Biochemist: Which surface does this minibinder cover on its target, the putative hemin import ATP-binding protein HrtA?

The target sequence is: MLTAKNIVKTYGTRQNKTEVLKGIDLKIEAGEFVSIMGASGSGKTTLLNVLSSIDQPSSGEIIIDNQNIEQLSNRQLSEFRKNDLGFIFQEYNLLDTLTVKENILLPMSIRDVSKNETNTLVDTLVKELGIEESVNKYPYQISGGQKQRTSAARAFIHEPKMIFADEPTGALDSKSATDLLQKLRDLQQKNQATIMMVTHDPTAASYSDRIIFLKDGQVYSTLVRGEKKQDMYYREILDTQRVLGGVRHDV

The starting binder is: MVIIDLEDVSSSYRFGDIVFLSLKDGTVVVYREDGDKPSRIFRLTKNATSSIFALEEYEEVELRR

Modelled complex:
Amino acid sequence: MLTAKNIVKTYGTRQNKTEVLKGIDLKIEAGEFVSIMGASGSGKTTLLNVLSSIDQPSSGEIIIDNQNIEQLSNRQLSEFRKNDLGFIFQEYNLLDTLTVKENILLPMSIRDVSKNETNTLVDTLVKELGIEESVNKYPYQISGGQKQRTSAARAFIHEPKMIFADEPTGALDSKSATDLLQKLRDLQQKNQATIMMVTHDPTAASYSDRIIFLKDGQVYSTLVRGEKKQDMYYREILDTQRVLGGVRHDV
Amino acid sequence: MVIIDLEDVSSSYRFGDIVFLSLKDGTVVVYREDGDKPSRIFRLTKNATSSIFALEEYEEVELRR
């Protein structure tokens, strides 16, 4: 699904250059749920922005579903982001004057899609994300967890090739975060969706198929869940975080 | 010319280079972010026979701080 080859990202001028990504190679298979983890300043958000075409790499190659995105014009790249990519942000970014259903439909509002097809997609997504009872409610009438599940539905509605999630549980309490992650994982598995999630939270990362750890703009290691139970996988994630210079004990 | 003050914006959503703004009076506008100025601005309206939106173009609209 996604192949990144020698991705470098530098900010600033020749006098004050900061190299944030220092040659990253990675590959994400179709239907895979991958987490990117690292300490603050490791480059994980920059990597998400570059791989999702929000920002351009300084050098290297990015291929998504056999399309080399560096070969696209700015107009083609804009269409690619709209048609083929979905985004889930830590800040819900819901329009407060629109209902849950109306917020989910925003990506479809700029498309020429039949009413029946649109309604079927919405009905399926709200059921899978456990927000069907909220579809006619406004953002001020629902919880933070319900807001983020609404944002997830909005990211899926146009059937993108790949979903990018930037700290999707960062604003949620522990129970709401777990509920979101379980529903997101279930939806991903049912639809065979491809997801890349950036997170610092080992609980969130424990829902993914594998984790790519970043340190100082480089891939440090990869951890694969495989047949492991989630609590063993979680423990291995914690151990890797400790080695990277961050120690977090369970609370 | 229609001027939309950013002070009147209550919420926003970005979808690629498309920006949706919800204004305090309930109006929703849609535009493509193109450098420092949007290229064209539309009003998003609800379809009375469905939940699908329609876009109505604003002429000579400017976003202002």
């Amino acid at each position: 699904m996604l192949t990144a080859k020698n991705i470098v990202k530098t900010y600033g001028t020749r006098q004050n250059k900061t190299e944030v990504l220092k040659g990253i190679d990675l590959k994400i298979e179709a239907g895979e749920f991958v987490s990117i983890m690292g300490a603050s300043g490791s480059g994980k958000t920059t990597l998400l922005n570059v791989l999702s075409s929000i920002d351009q790499p300084s050098s290297g190659e990015i291929i998504i579903d056999n399309q080399n995105i560096e070969q696209l014009s700015n107009r083609q790249l804009s269409e690619f982001r709209k048609n083929d990519l979905g985004f889930i942000f830590q800040e819900y970014n819901l329009l407060d004057t629109l209902t849950v259903k109306e917020n989910i439909l925003l990506p479809m509002s700029i498309r020429d899609v039949s009413k029946n097809e649109t309604n079927t997609l919405v009905d399926t997504l709200v059921k899978e994300l456990g927000i069907e009872e909220s579809v006619n409610k406004y953002p001020y009438q629902i919880s933070g967890g319900q807001k983020q599940r609404t944002s997830a539905a909005r990211a899926f509605i146009h059937e993108p090739k790949m979903i990018f999630a930037d700290e999707p549980t960062g604003a949620l309490d522990s129970k709401s975060a777990t509920d979101l992650l379980q529903k997101l994982r279930d939806l991903q598995q049912k639809n065979q969706a491809t997801i890349m999630m950036v997170t610092h939270d080992p609980t969130a990362a424990s829902y993914s198929d594998r984790i790519i750890f970043l340190k100082d703009g480089q891939v440090y290691s990869t951890l694969v869940r495989g047949e492991k139970k989630q609590d063993m996988y979680y423990r291995e994630i914690l151990d890797t975080q400790r080695v990277l210079g961050g120690v977090r004990h369970d609370v | 010319m229609v001027i939309i003050d950013l002070e009147d914006v209550s919420s926003s959503y970005r979808f690629g280079d498309i920006v949706f703004l919800s204004l305090k009076d309930g109006t929703v506008v849609v535009y493509r972010e193109d450098g420092d100025k949007p290229s064209r601005i539309f009003r998003l309206t609800k379809n009375a026979t469905s939940s699908i939106f329609a876009l109505e173009e604003y002429e000579e609209v400017e976003l202002r701080r």

Structural biologist: It lays its strands across a patch of helices and loops. The target's L95, L98, L106, P107 and I110 form a hydrophobic center, bordered by polar residues such as S78, E79, K82, D96 and E102. All the structures and outcomes here come from computation, with no experimental measurement.

Biochemist: The first design makes two binder changes, F20L and F53A. What do those rings touch?

Structural biologist: F20 rests on the target's L106 and I110, and F53 on L98, E102 and S109. The pair is a predicted loss, and no reliable pose emerges. Smaller side chains probably cover the hydrophobic center less well, though I can't separate the two changes.

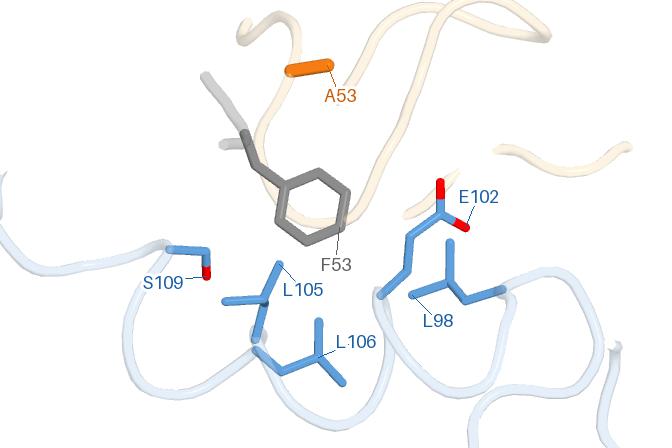
F53A on the baseline pose near L98, E102, L106 and S109, with the old side chain gray, the new one orange and target residues blue. These views use one predicted model apiece and draw its polar contacts as dashes; the description keeps to bonds found in a majority of the models.

Biochemist: What about D17S, in a binder loop?

Structural biologist: D17 lies against the target's S78 and hydrogen bonds to it. Serine scores below the baseline, and the binder's placement becomes uncertain. With the target's R81 and K82 nearby, aspartate's charge or reach may matter.

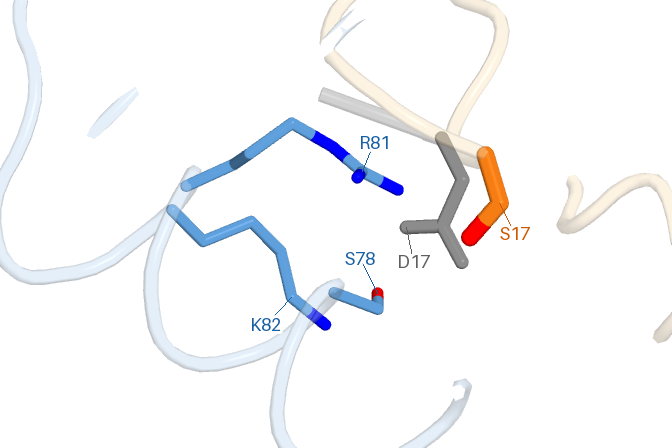
D17S on the baseline pose beside target S78, R81 and K82.

Biochemist: And K46R?

Structural biologist: The binder's K46 leans on the target's E102 and forms a salt bridge with it. Arginine comes out ahead in the prediction, so it joins the baseline. The contacts stay the same and don't explain the gain, although arginine's broad, flat tip may pair better with the carboxylate.

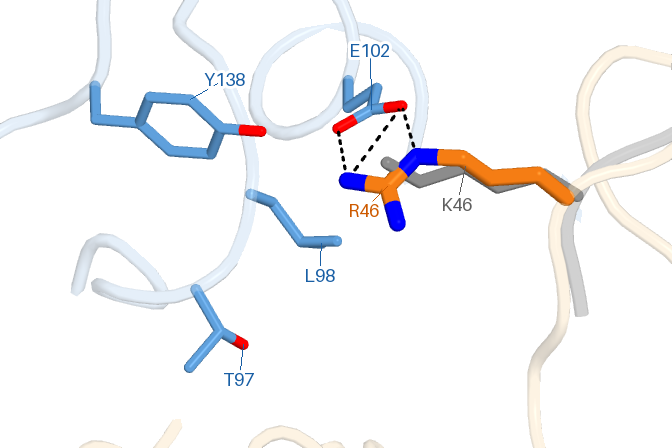
K46R with target T97, L98, E102 and Y138.

Biochemist: How do Y13W, I41V and T49E fare together?

Structural biologist: Y13 sits against the target's L106 and R154, while I41 and T49 are loop residues with no lasting contact. The set is a predicted gain, and all three are carried forward. W13 keeps the old partners and adds N93 and P107, V41 stays clear of the target, and E49 only grazes K115. Elsewhere, the binder's F15 reaches F87, V30 meets I110, and R32 hydrogen bonds to S78. The larger ring is a plausible cause, but it isn't tested alone.

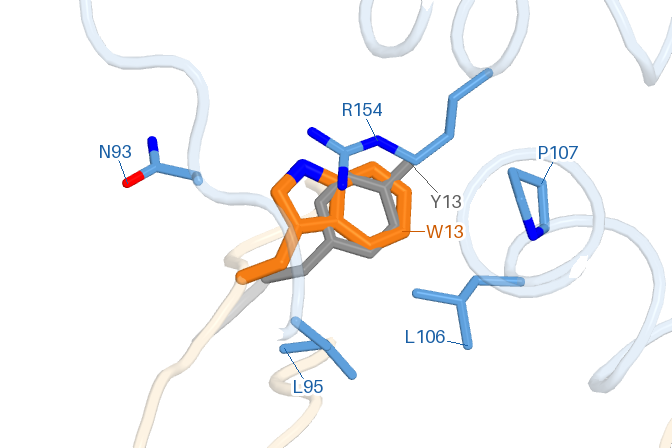
Y13W among target N93, L95, L106, P107 and R154.

Biochemist: What happens with S51A and I52M?

Structural biologist: In the baseline, S51 hydrogen bonds to the target's N119 and I52 touches T118. This design comes out far behind in the prediction. Neither new residue holds a contact, D17 stops resting on S78, and the binder's I18 and F20 lose I110. Such distant losses suggest that the whole binder shifts.

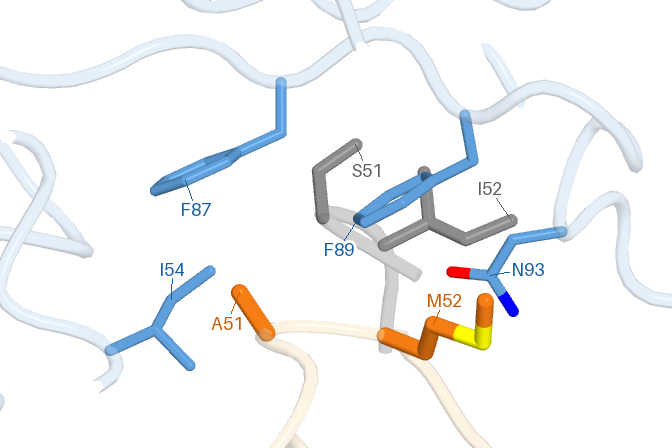
I52M and S51A, with the old binder overlaid on the new pose, near target I54, F87, F89 and N93.

Biochemist: Suppose two leucines become tyrosines, L44Y and L55Y.

Structural biologist: L44 contacts the target's S109, and L55 just brushes S109 and I110. The result is a large predicted loss. Y44 still meets S109, but Y55 has no stable partner and the binder's V30 loses I110, even as its S22 gains contacts with D96 and T97. The bulky rings may disturb how the strands settle on this helix.

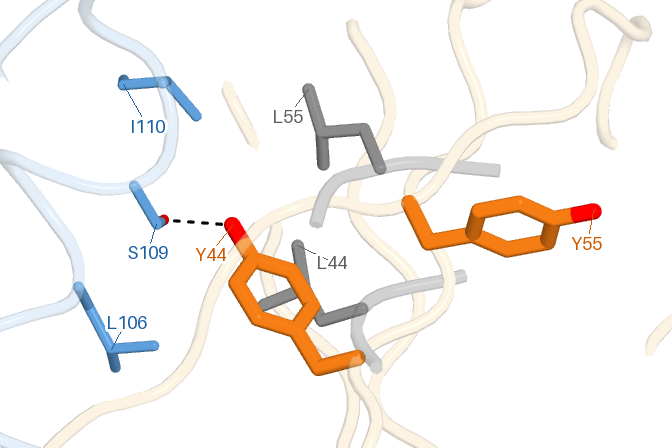
L44Y and L55Y beside target L106, S109 and I110.

Biochemist: And S51F by itself?

Structural biologist: That replaces the serine bonded to the target's N119. It scores far below the baseline, with no dependable pose. Phenylalanine can't make that hydrogen bond and needs much more room, and either could be the trouble.

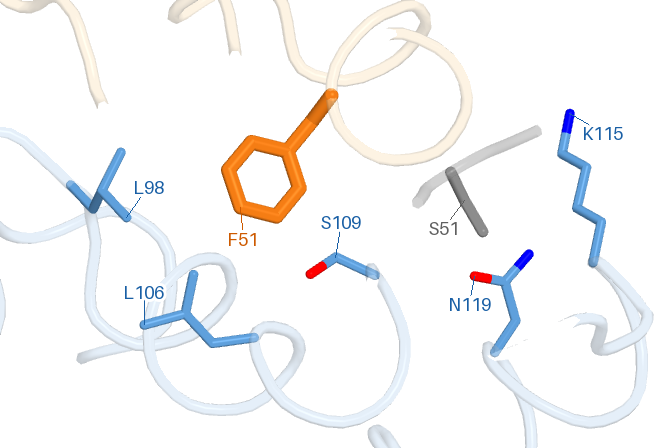
S51F on the baseline pose with target L98, L106, S109, K115 and N119.

Biochemist: What do F20R, R32H and L44I do?

Structural biologist: F20 covers the target's L106 and I110, and L44 touches S109. R32 hydrogen bonds to S78 and pairs with E79, though it is also near the like-charged K82. The combination is computed to be strongly unfavorable, and the pose is unresolved. Arginine would bring charge onto a hydrophobic patch, and the shorter, mostly neutral histidine would probably give up the salt bridge. I can't say which change dominates.

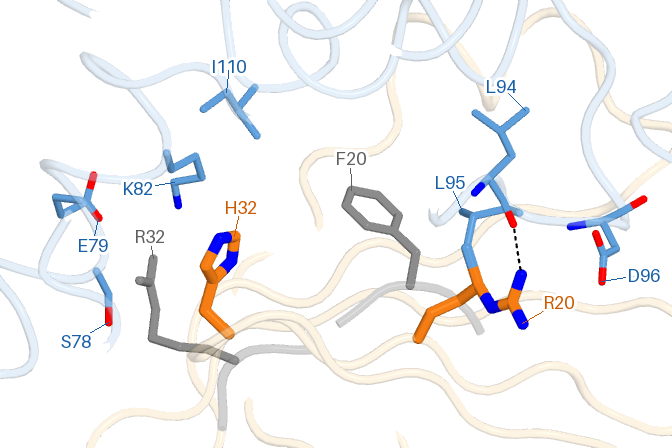
F20R and R32H with target S78, E79, K82, L95, D96 and I110.

Biochemist: Then take L44T, R46W and S51D.

Structural biologist: The old residues meet the target's S109, E102 and N119, respectively. This design falls far behind in the prediction, and its arrangement is too uncertain to read contacts from. Tryptophan can't form R46's salt bridge, threonine offers less hydrophobic surface than leucine, and aspartate adds a charge. Any of these could contribute.

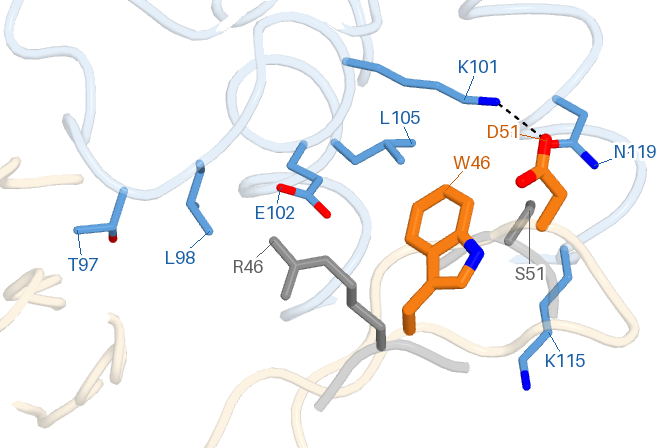
R46W and S51D near target L98, K101, E102, L105, K115 and N119.

Biochemist: How does F53E compare?

Structural biologist: F53 now lies across the target's L98, E102, L106 and S109. Glutamate is a predicted loss. It makes no persistent contact, while the binder's I52 moves onto L98 and E102 and its V28 picks up L95. An acid probably suits neither the leucines nor E102. A need for a large hydrophobic group here would also fit the earlier design containing F53A.

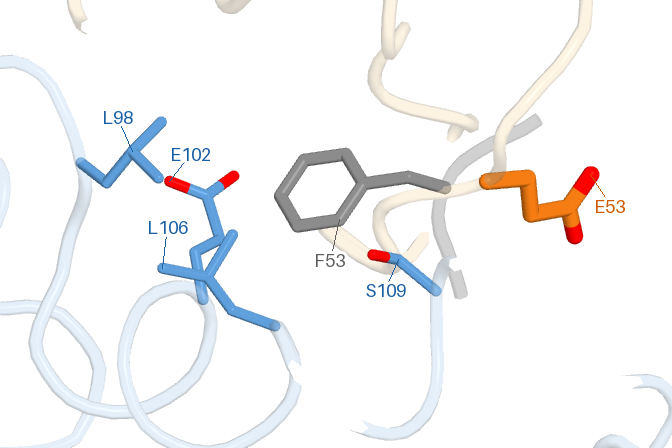
F53E facing target L98, E102, L106 and S109.

Biochemist: What about N47D with I52L?

Structural biologist: N47 has no regular partner, and I52 touches the target's T118. The pair scores above the baseline, and both changes are kept. D47 remains out of contact, but L52 nestles against L105, K115 and T118, and the binder's S50 also meets K115. Leucine's shape may fit here better than that of isoleucine or methionine, though neither I52L nor I52M is tested alone.

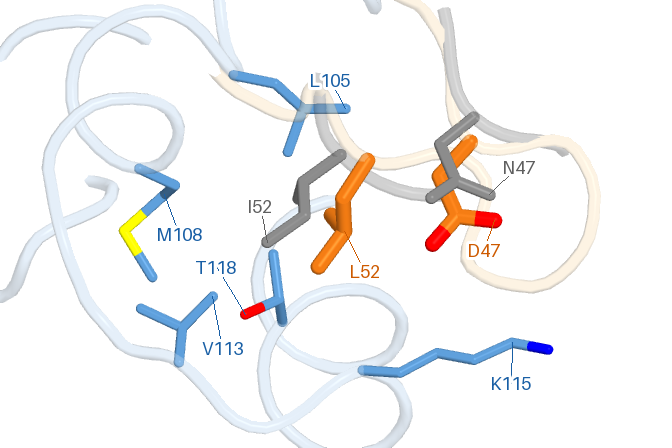
I52L and N47D, with target L105, M108, V113, K115 and T118.

Biochemist: And S10G, F15Y and D17G?

Structural biologist: S10 hydrogen bonds to the target's D96. F15 is tucked among K82, F87, P107, I110 and H158, and D17 bonds to S78 and now has a salt bridge with R81. The predicted loss is large. G10 loses its contact, and G17 only skims S78 and R81. Y15 gives up F87 but hydrogen bonds to R111 and the K82 backbone, and the backbone of the binder's G16 bonds to S78. Those new bonds apparently don't repay what is lost, and two added glycines may also loosen the binder.

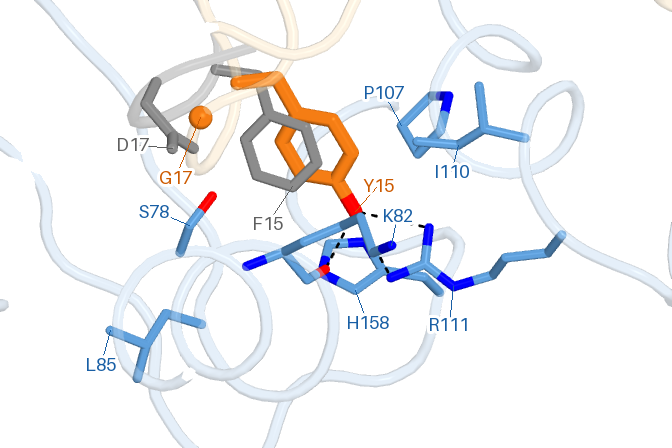
F15Y and D17G with target S78, K82, P107, I110, R111 and H158.

Biochemist: What if R40D accompanies S51F?

Structural biologist: R40 has no consistent contact, and in this baseline S51 only grazes the target's L105. The design comes out far behind in the prediction, without a trustworthy pose. S51F is the likelier cause, given its earlier result alone. Since S51 no longer bonds to N119, bulk or a local structural preference may matter more than that bond.

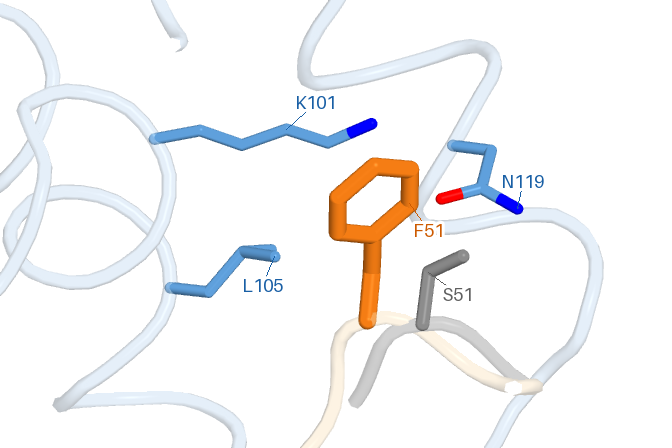
S51F beside target K101, L105 and N119.

Biochemist: How about S10R, F15T and F20N?

Structural biologist: S10 bonds to the target's D96, F15 fills the site around P107 and H158, and F20 covers L106 and I110. Together the changes are computed to be very unfavorable, and no pose is convincing. Trading both rings for small polar groups probably strips away much of the hydrophobic contact. Arginine might pair with D96 in principle, but its own effect is hidden.

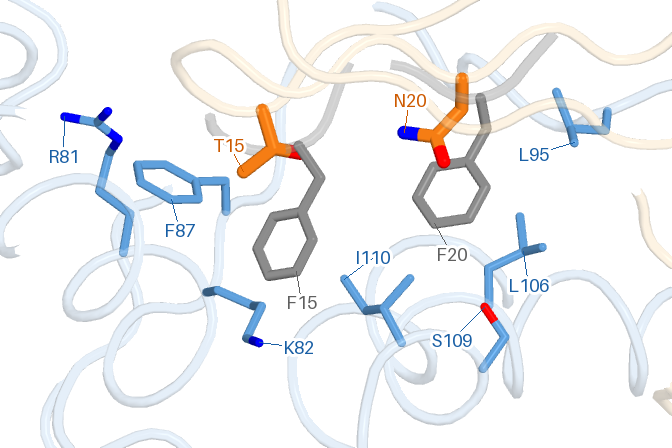
F15T and F20N on the baseline pose near target K82, F87, L95, L106 and I110.

Biochemist: And S39K with R40D?

Structural biologist: Both are loop residues without a settled hold on the target. The design scores about level with the baseline, which stays as it is. K39 makes no lasting contact, while D40 forms a salt bridge with R75. The binder's R46 gains a bond to the T97 backbone, S51 meets K101 and L52 meets M108, but R32 loses S78 and E79, and V28 loses L98. The gains and losses seem to cancel.

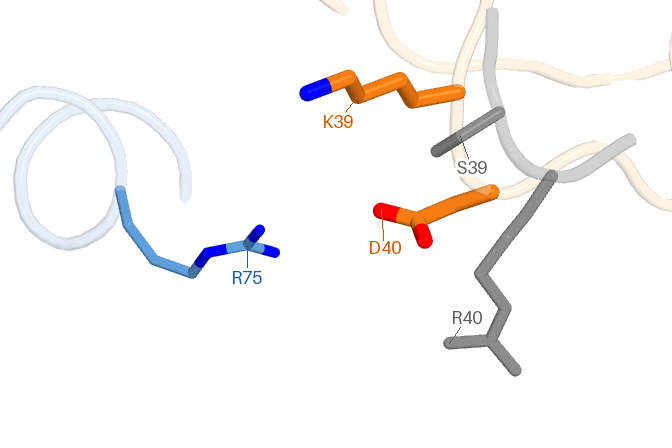
R40D and S39K, with target R75.

Biochemist: So which design is best overall?

Structural biologist: The one carrying Y13W, I41V, K46R, N47D, T49E and I52L. It comes out far ahead of the start in the prediction, with a confidently modelled interface.

Its sequence is: MVIIDLEDVSSSWRFGDIVFLSLKDGTVVVYREDGDKPSRVFRLTRDAESSLFALEEYEEVELRR

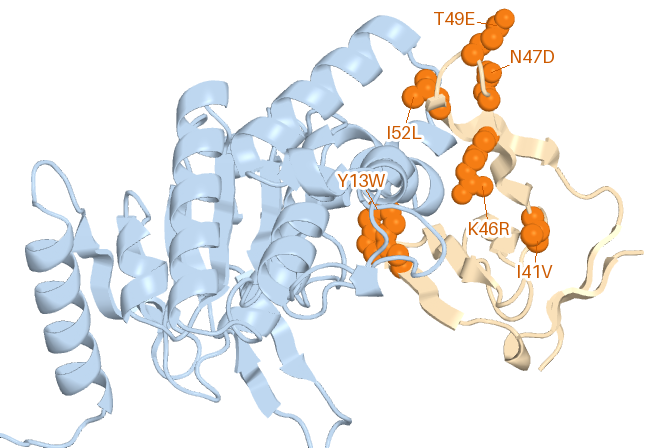
The final complex, with the target pale blue, the binder pale orange and side chains that differ from the start as orange spheres.

Biochemist: What does this target want from a binder?

Structural biologist: The predictions favor large hydrophobic side chains over its center: binder W13 against N93, L106, P107 and R154, F15 by F87 and H158, F20 on L106 and I110, and F53 across L98 and L106. Leucine at binder position 52 extends that cover to L105 and T118. Around the rim, they favor matched polar partners: serines at 10 and 11 for the target's D96, aspartate at 17 for S78 and R81, and arginines at 32 and 46 for E79 and E102.

They disfavor an acid at binder position 53, serine at 17 and phenylalanine at 51, each seen alone. With less certainty, since those changes come in groups, they also argue against shrinking the central rings, making them polar, or putting tyrosines at 44 and 55. An added salt bridge or hydrogen bond brings no predicted gain in the designs here that give up existing rim contacts for it.